The site on this DUF6984 family protein from Paraburkholderia posed a problem of mixed chemistry. Its strands carried hydrophobic side chains alongside glutamates, and its loops presented aromatic rings, aspartates and backbone groups able to form hydrogen bonds. The binder, a nanobody, had to accommodate both oily and charged surfaces with its CDR loops.

Target sequence: MLRQLTEGETAFIRQIASRLEPADGERLLSDLACARAESQLEDGSLVHFYLDGYVRPAHVGQHTFPFEGRLTDADGAAVCVLLFADPGNRLLELEFLRWADGYLQGPDWATLQIVVKPSPL

Starting nanobody: QVQLQESGGGLVQAGGSLRLSCAASGRDFDRLTIGWFRQAPGKEREFVAAVKIIIGKTYYADSVKGRFTISRDNAKNTVFLQMNSLKPEDTAVYYCAGYYYNRYVRVEEEYEYWGKGTQVTVSS

The two are predicted to dock like this:
């Protein structure tokens, strides 16, 4: 069910926006202001965003914003969190990627560090 | 739907090397975990190696650590398994498999998409 963004989700998105070029950052902040969230998976590792008044293009693809968050999971495992945009560069999804084997257990937003996303090989 | 296709299997002498390829088609290649399983005659299918594509994290079965290397080419939506120092016990059908998001990487039941397999035969 649709919900408000958590404090952690909101803070993460604001930190990414502050690191983008001004026009891109302002668009992301505008999207954040009208966003509602829905967790897509039981372990909470995938969150989809709905933007009030925006109809996404029919041929949806995705790309990451150029930054990633690094967090610690409840069991001490490293976690990467990524933010995705649709082809129109509009806020789309947030995904937690666990380095250790298994399902996400409870990432600690207090451990968040933002880094430039490494280029793919 | 994701479709996976293996290639590169064949016959090789013990101590030799072989490189398997897994070509993925479908959306969001970079959000997949892609792995390799193998099944020798009369044995259960077993985990070999995997890579979580977007972050590059790799996983290996103990039996292949130091001999096999999994890698990716994101531009070609392809994962490679470089198999060095091959032994007769590495003889098996090798399957490429994949899933999205966080799951148990070594558990074959967690994998949603499967290739048809490619035969690797290591002769002494």
């Amino acid at each position: 069910m649709l919900r408000q963004l958590t404090e952690g989700e909101t803070a993460f998105i604001r930190q990414i926006a502050s690191r983008l070029e001004p026009a891109d950052g302002e668009r992301l902040l505008s999207d954040l202001a009208c966003a509602r969230a829905e967790s897509q998976l039981e372990d909470g590792s995938l969150v989809h965003f709905y933007l009030d008044g925006y109809v996404r293009p029919a041929h949806v693809g995705q790309h990451t914003f150029p930054f990633e968050g690094r967090l610690t999971d409840a069991d001490g495992a490293a976690v990467c969190v990524l933010l995705f945009a649709d082809p129109g560069n509009r806020l789309l999804e947030l995904e937690f990627l666990r380095w250790a084997d298994g399902y996400l257990q409870g990432p600690d937003w207090a451990t968040l560090q933002i880094v430039v996303k490494p280029s793919p090989l | 739907q994701v479709q996976l296709q293996e290639s590169g299997g064949g016959l090789v002498q013990a101590g030799g090397s072989l490189r398997l390829s897994c070509a993925a088609s479908g959306r969001d290649f970079d959000r997949l975990t892609i792995g390799w399983f193998r099944q020798a005659p009369g044995k259960e299918r077993e985990f070999v190696a995997a890579v979580k594509i977007i972050i590059g994290k790799t996983y290996y079965a103990d039996s292949v650590k130091g001999r096999f290397t999994i890698s990716r080419d994101n531009a070609k939506n392809t994962v490679f398994l470089q198999m060095n120092s091959l032994k007769p016990e590495d003889t098996a059908v090798y399957y490429c498999a994949g899933y999205y998001y966080n799951r148990y990487v070594r558990v074959e039941e967690e994998y949603e998409y499967w290739g048809k397999g490619t035969q690797v035969t290591v002769s002494s």

All structures and outcomes here came from computational prediction, and no binding was measured. Residues are numbered sequentially along each chain, without an antibody numbering scheme.

## Variant 1: R27L and R106N

For R27L with R106N, the predicted change in binding was a large decrease from the starting design. In CDR1, R27 had only grazed target V60, while R106 in CDR3 had formed a salt bridge with target D101. The variant had no reliable pose. Losing the charge pair was a plausible cause, but the two changes were not separated.

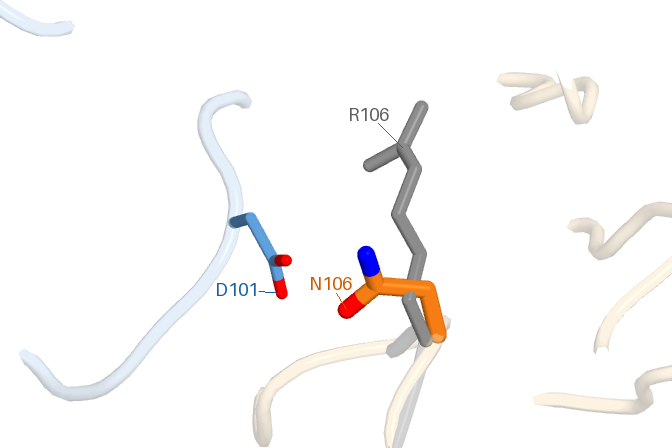
R106N near target D101, with the variant laid onto the earlier pose, the old side chain gray, the new one orange and the target's residues blue. Each close-up shows one of several predicted models, with close polar atoms joined by dashes; the text goes by what most predictions agree on, which may be fewer bonds.

## Variant 2: I55R and V105I

The I55R and V105I variant was predicted to bind far less avidly than the starting design. I55 in CDR2 had rested against target C80, L97 and W99, a nonpolar patch that probably suited a charged arginine poorly. V105 in CDR3 had touched target D101 and hydrogen-bonded to it through its own backbone. No dependable pose emerged, and either change could have contributed.

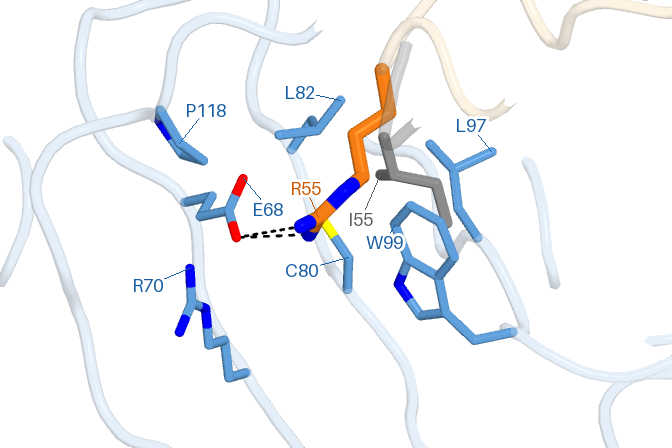
I55R with target residues including C80, L97 and W99.

## Variant 3: I54N

The I54N variant lost much of its predicted affinity. I54 in CDR2 had nestled against target L82, F84 and L97, and with asparagine the binder could not be placed confidently. A polar amide probably paid to shed its water and found little to bond with on this oily surface.

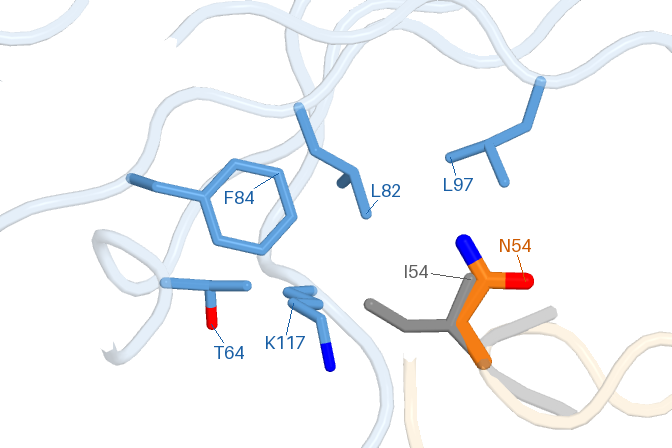
I54N near target L82, F84 and L97, with the variant laid onto the earlier pose.

## Variant 4: I55P

When I55P was put into the binder, modelled affinity fell steeply. The pose shifted, with proline lying against target R98 and D101 instead of C80, L97 and W99. Proline restricts the backbone and has less reach than isoleucine, so it may have both distorted CDR2 and left the hydrophobic patch uncovered.

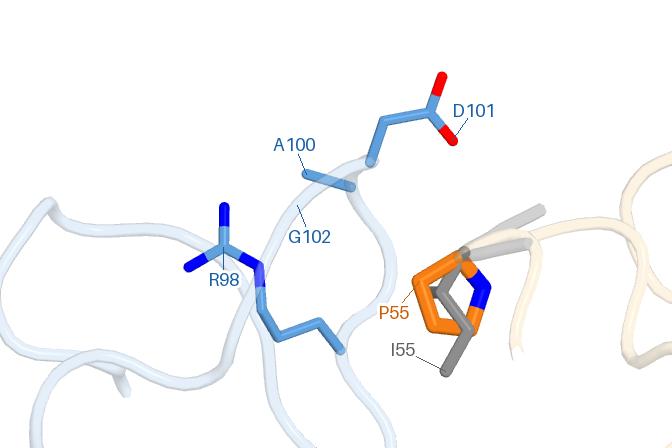
I55P near target R98 and D101, with the old binder laid onto the new pose.

## Variant 5: R31N

Next came R31N, which greatly worsened predicted binding. R31 in CDR1 had lain along target Q62 and F84 and formed salt bridges with E93 and E95. The variant found no convincing pose, presumably because a short, neutral asparagine could neither reach nor balance those glutamates.

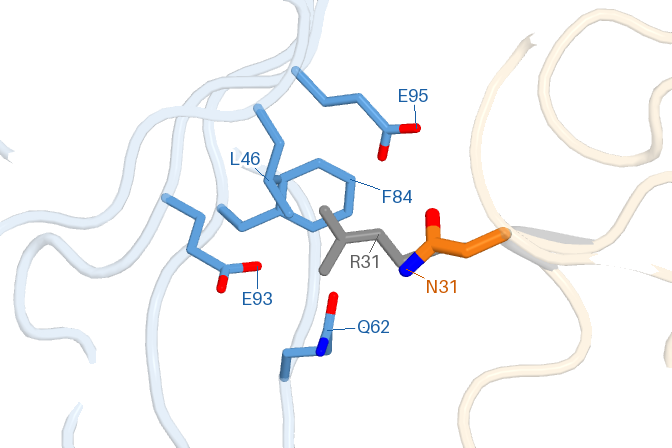
R31N near target Q62, F84, E93 and E95, with the variant laid onto the earlier pose.

## Variant 6: V105L

V105L gave a better predicted binder and became the best design so far. Like valine, leucine sat against target D101 and kept the backbone hydrogen bond to it. Its longer side chain may have fitted more comfortably, but the unchanged contacts did not explain the gain.

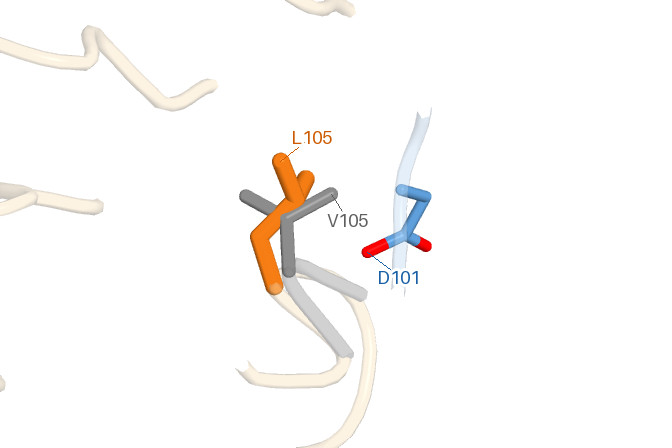
V105L beside target D101.

## Variant 7: I54S and N102R

With I54S and N102R, the computed result was a large drop in binding from the V105L design. I54 had contacted target L82, F84, L97 and K117, and N102 in CDR3 had hydrogen-bonded to the backbone of target F96 and R98. No reliable pose remained. Serine offered little hydrophobic surface and arginine was probably too long to reproduce those bonds, though their effects could not be disentangled.

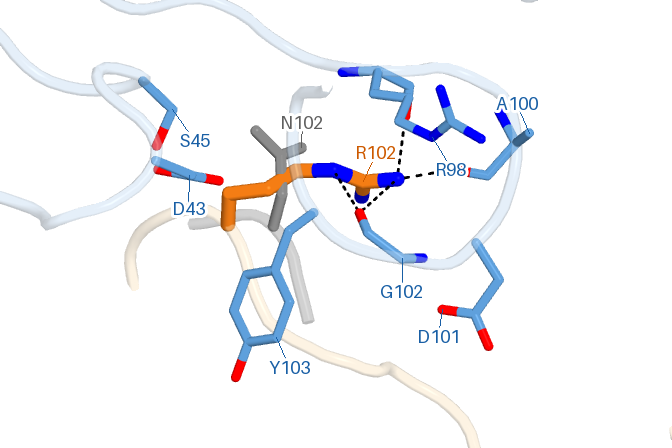
N102R with target residues including D43, S45, R98 and D101.

## Variant 8: R106I

The R106I variant was expected to bind far less avidly than the best design so far. R106 only brushed target D101 in that design, yet isoleucine left the pose unresolved. So light a contact hardly explained the loss, although a positive charge near the aspartate may have mattered even without a steady salt bridge.

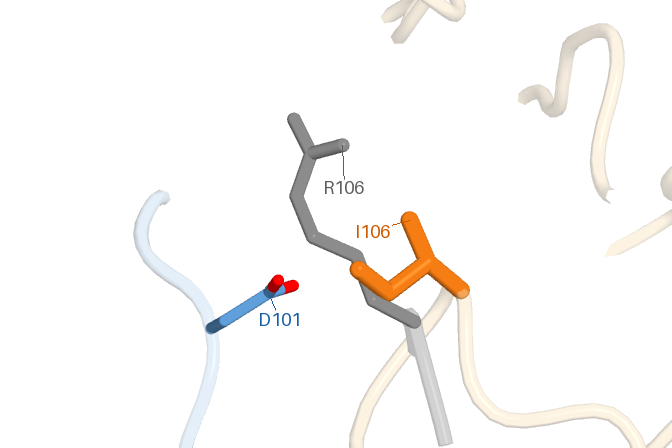
R106I beside target D101.

## Variant 9: I53V

The I53V variant roughly kept its predicted affinity and was not carried forward. Neither side chain made steady contact with the target from this CDR2 position, which probably explained why trimming it was tolerated. Binder N102 gained contact with target R98, to no evident benefit.

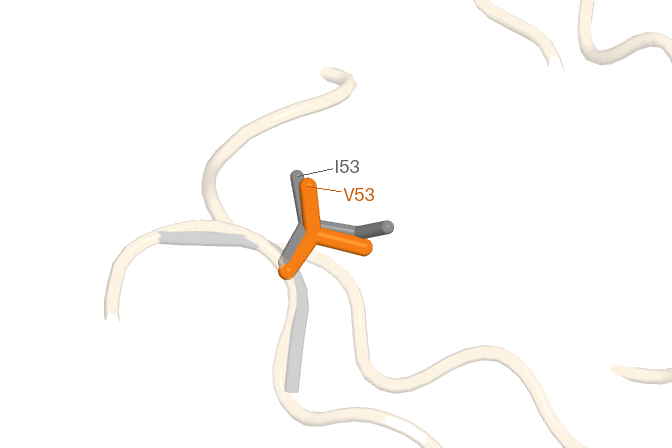
I53V, with no target residue close enough to be drawn.

## Variant 10: Y101S and Y104R

When Y101S and Y104R went into CDR3, predicted affinity rose, and both joined V105L in the best design so far. Binder Y101 had leaned on target L41 and L46, whereas serine just grazed L41, S45 and E95. Binder Y104 had lain against target G102 and Y103, whereas arginine lightly touched these and D101. Binder I55 also gained contact with target L97.

The lighter CDR3 contacts did not account for the improvement. Serine may have relieved crowding, or arginine may have been drawn toward target D101, but neither was tested alone.

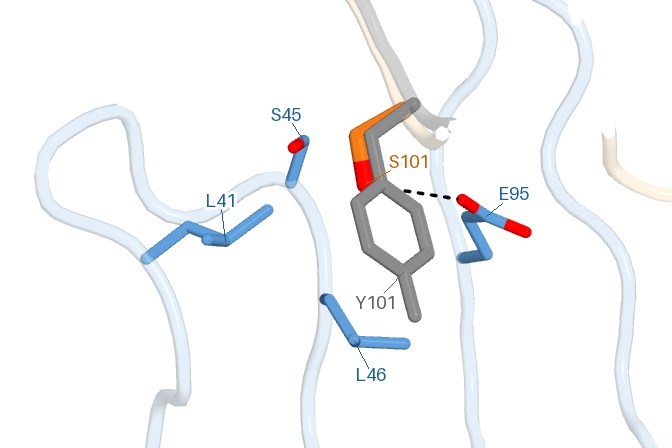
Y101S with target L41, S45, L46 and E95.

## Variant 11: I55V and L105K

The pairing of I55V and L105K severely weakened modelled binding and gave no trustworthy pose. Valine shortened the side chain that had covered target C80, L97 and W99. Lysine could in principle have kept L105's backbone bond to target D101 while adding an opposite charge, but any such benefit did not rescue the pair.

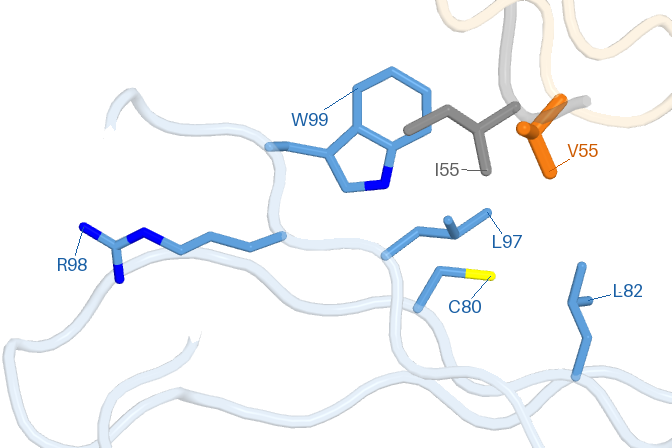
I55V with target residues including C80, L97 and W99.

## Variant 12: S101G and L105V

S101G with L105V made a worse predicted binder. Glycine still skimmed target L41 and E95 but lost serine's light contact with S45, while valine retained leucine's contacts with target D101. Undoing the favorable V105L change may have been enough to cause the decline, so the cost of glycine remained uncertain.

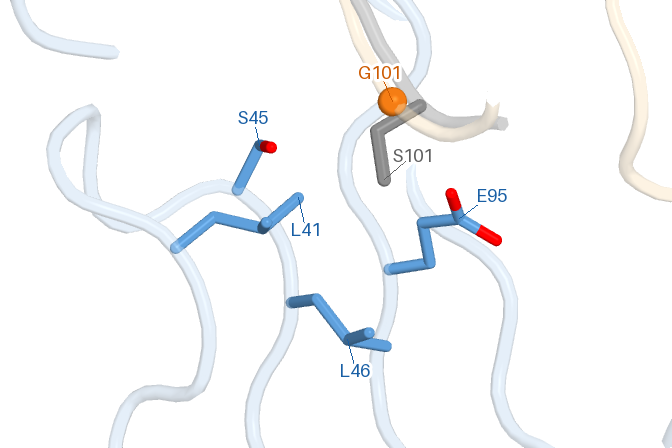
S101G with target L41, S45, L46 and E95.

## Variant 13: R27G and R31G

For R27G with R31G, the prediction was a large decrease in binding. R27 had by then formed a hydrogen bond to target H59, and R31 still lay on Q62 and F84 and paired with E93 and E95. The glycines removed both side chains and probably loosened CDR1, and no credible pose was found. The result agreed with R31N but did not establish R27's own importance.

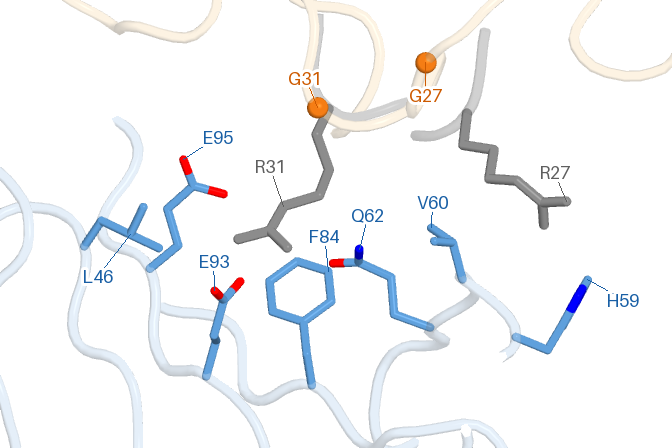
R31G and R27G near target H59, Q62, F84, E93 and E95, with the variant laid onto the earlier pose.

## Variant 14: G56F and Y59K

The G56F and Y59K variant was predicted to bind far less avidly than the best design so far. In CDR2, phenylalanine pressed against target L121, which glycine had scarcely reached. Lysine lay against target W99 but lost tyrosine's hydrogen bond to its backbone.

Elsewhere, binder K52 gained contact with target L97 and W99, and framework R72 with target P120. However, K52 lost its hydrogen bond to the backbone of target R98, and binder R103 lost both its backbone bond to target G102 and its contact with Y103. The new packing apparently did not compensate.

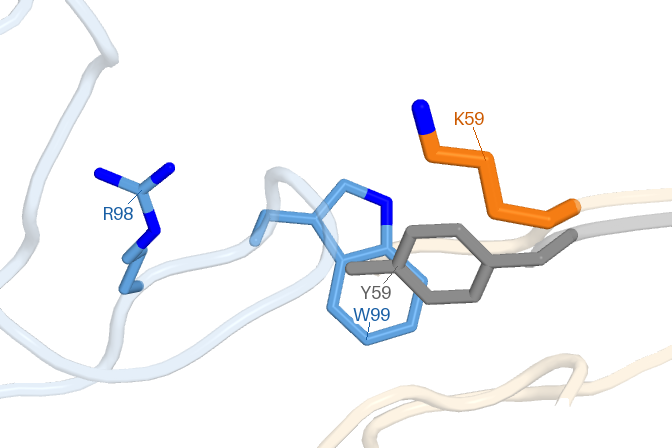
Y59K with target R98 and W99.

## Variant 15: R104F and R106I

The R104F and R106I variant lost a great deal of computed affinity and had no settled pose. R104 had lightly touched target D101, G102 and Y103, and R106 had brushed D101. Both positive charges near that aspartate were removed, but R106I alone had already caused a large loss, so little could be inferred about phenylalanine.

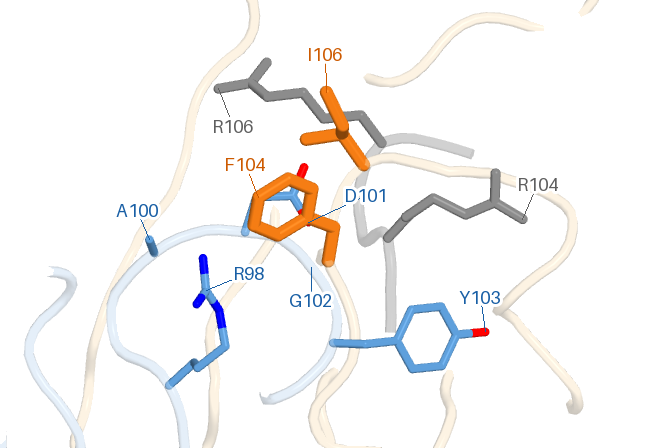
R104F and R106I near target D101, G102 and Y103, with the variant laid onto the earlier pose.

## Variant 16: I54M and Y59F

When I54M and Y59F were introduced, predicted affinity rose, and both were kept. I54 had been contacting target L82 and F84, and the longer, flexible methionine reached L97 as well. Phenylalanine gave up tyrosine's hydrogen bond to the backbone of target W99 and settled against A100.

Binder K52 gained a hydrogen bond to the backbone of target A100, N102 gained contact with target R98, and R106 regained its salt bridge with target D101. Binder I55 lost touch with target C80. A better hydrophobic fit was plausible, though neither change could be credited separately.

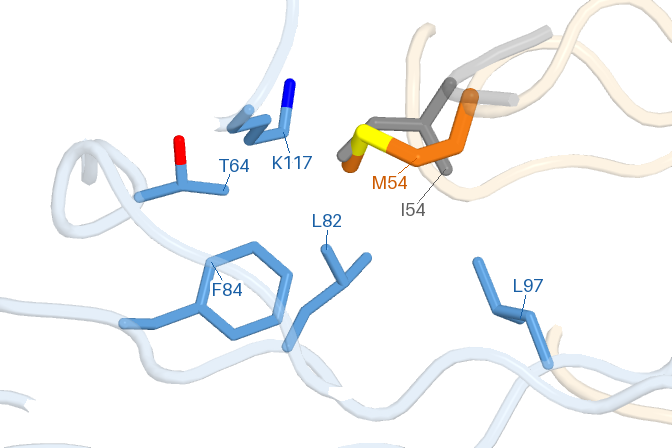
I54M with target residues including L82, F84 and L97.

## What the predictions favor

The best design overall was variant 16, carrying I54M, Y59F, Y101S, Y104R and V105L. Its interface was modelled with confidence, and it was predicted to bind far better than the starting nanobody.

Final sequence: QVQLQESGGGLVQAGGSLRLSCAASGRDFDRLTIGWFRQAPGKEREFVAAVKIMIGKTFYADSVKGRFTISRDNAKNTVFLQMNSLKPEDTAVYYCAGYYSNRRLRVEEEYEYWGKGTQVTVSS

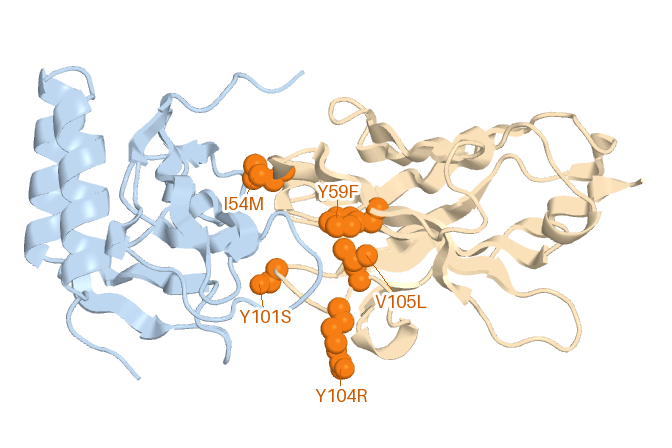
The final complex, with the target pale blue, the binder pale orange and the side chains that differ from the start shown as orange spheres.

The predictions favored hydrophobic side chains in CDR2: methionine or isoleucine at binder position 54 over target L82, F84 and L97, and isoleucine at 55 against target W99. They also favored arginine at binder position 31, facing target E93 and E95, and at 106, near target D101. Position 59 accepted an aromatic ring without a hydroxyl.

In CDR3, leucine was preferred to valine at 105, and S101 with R104 was preferred to the tyrosine pair. In the final model, S101 hydrogen-bonded to target S45 and R104 rested on target Y103. Binder K52, N102 and R103 bonded to the target's backbone between F96 and G102, and binder L105 used its own backbone to hold target D101. This network appeared worth preserving, although most of it was not tested residue by residue.

The clearest things to avoid were a small polar residue at binder position 54, proline at 55, and the loss of arginine at 31 or 106. Arginine or valine at 55, arginine at 102, phenylalanine at 56 and lysine at 59 or 105 also warranted caution, though each appeared only in a pair of changes that lowered predicted binding.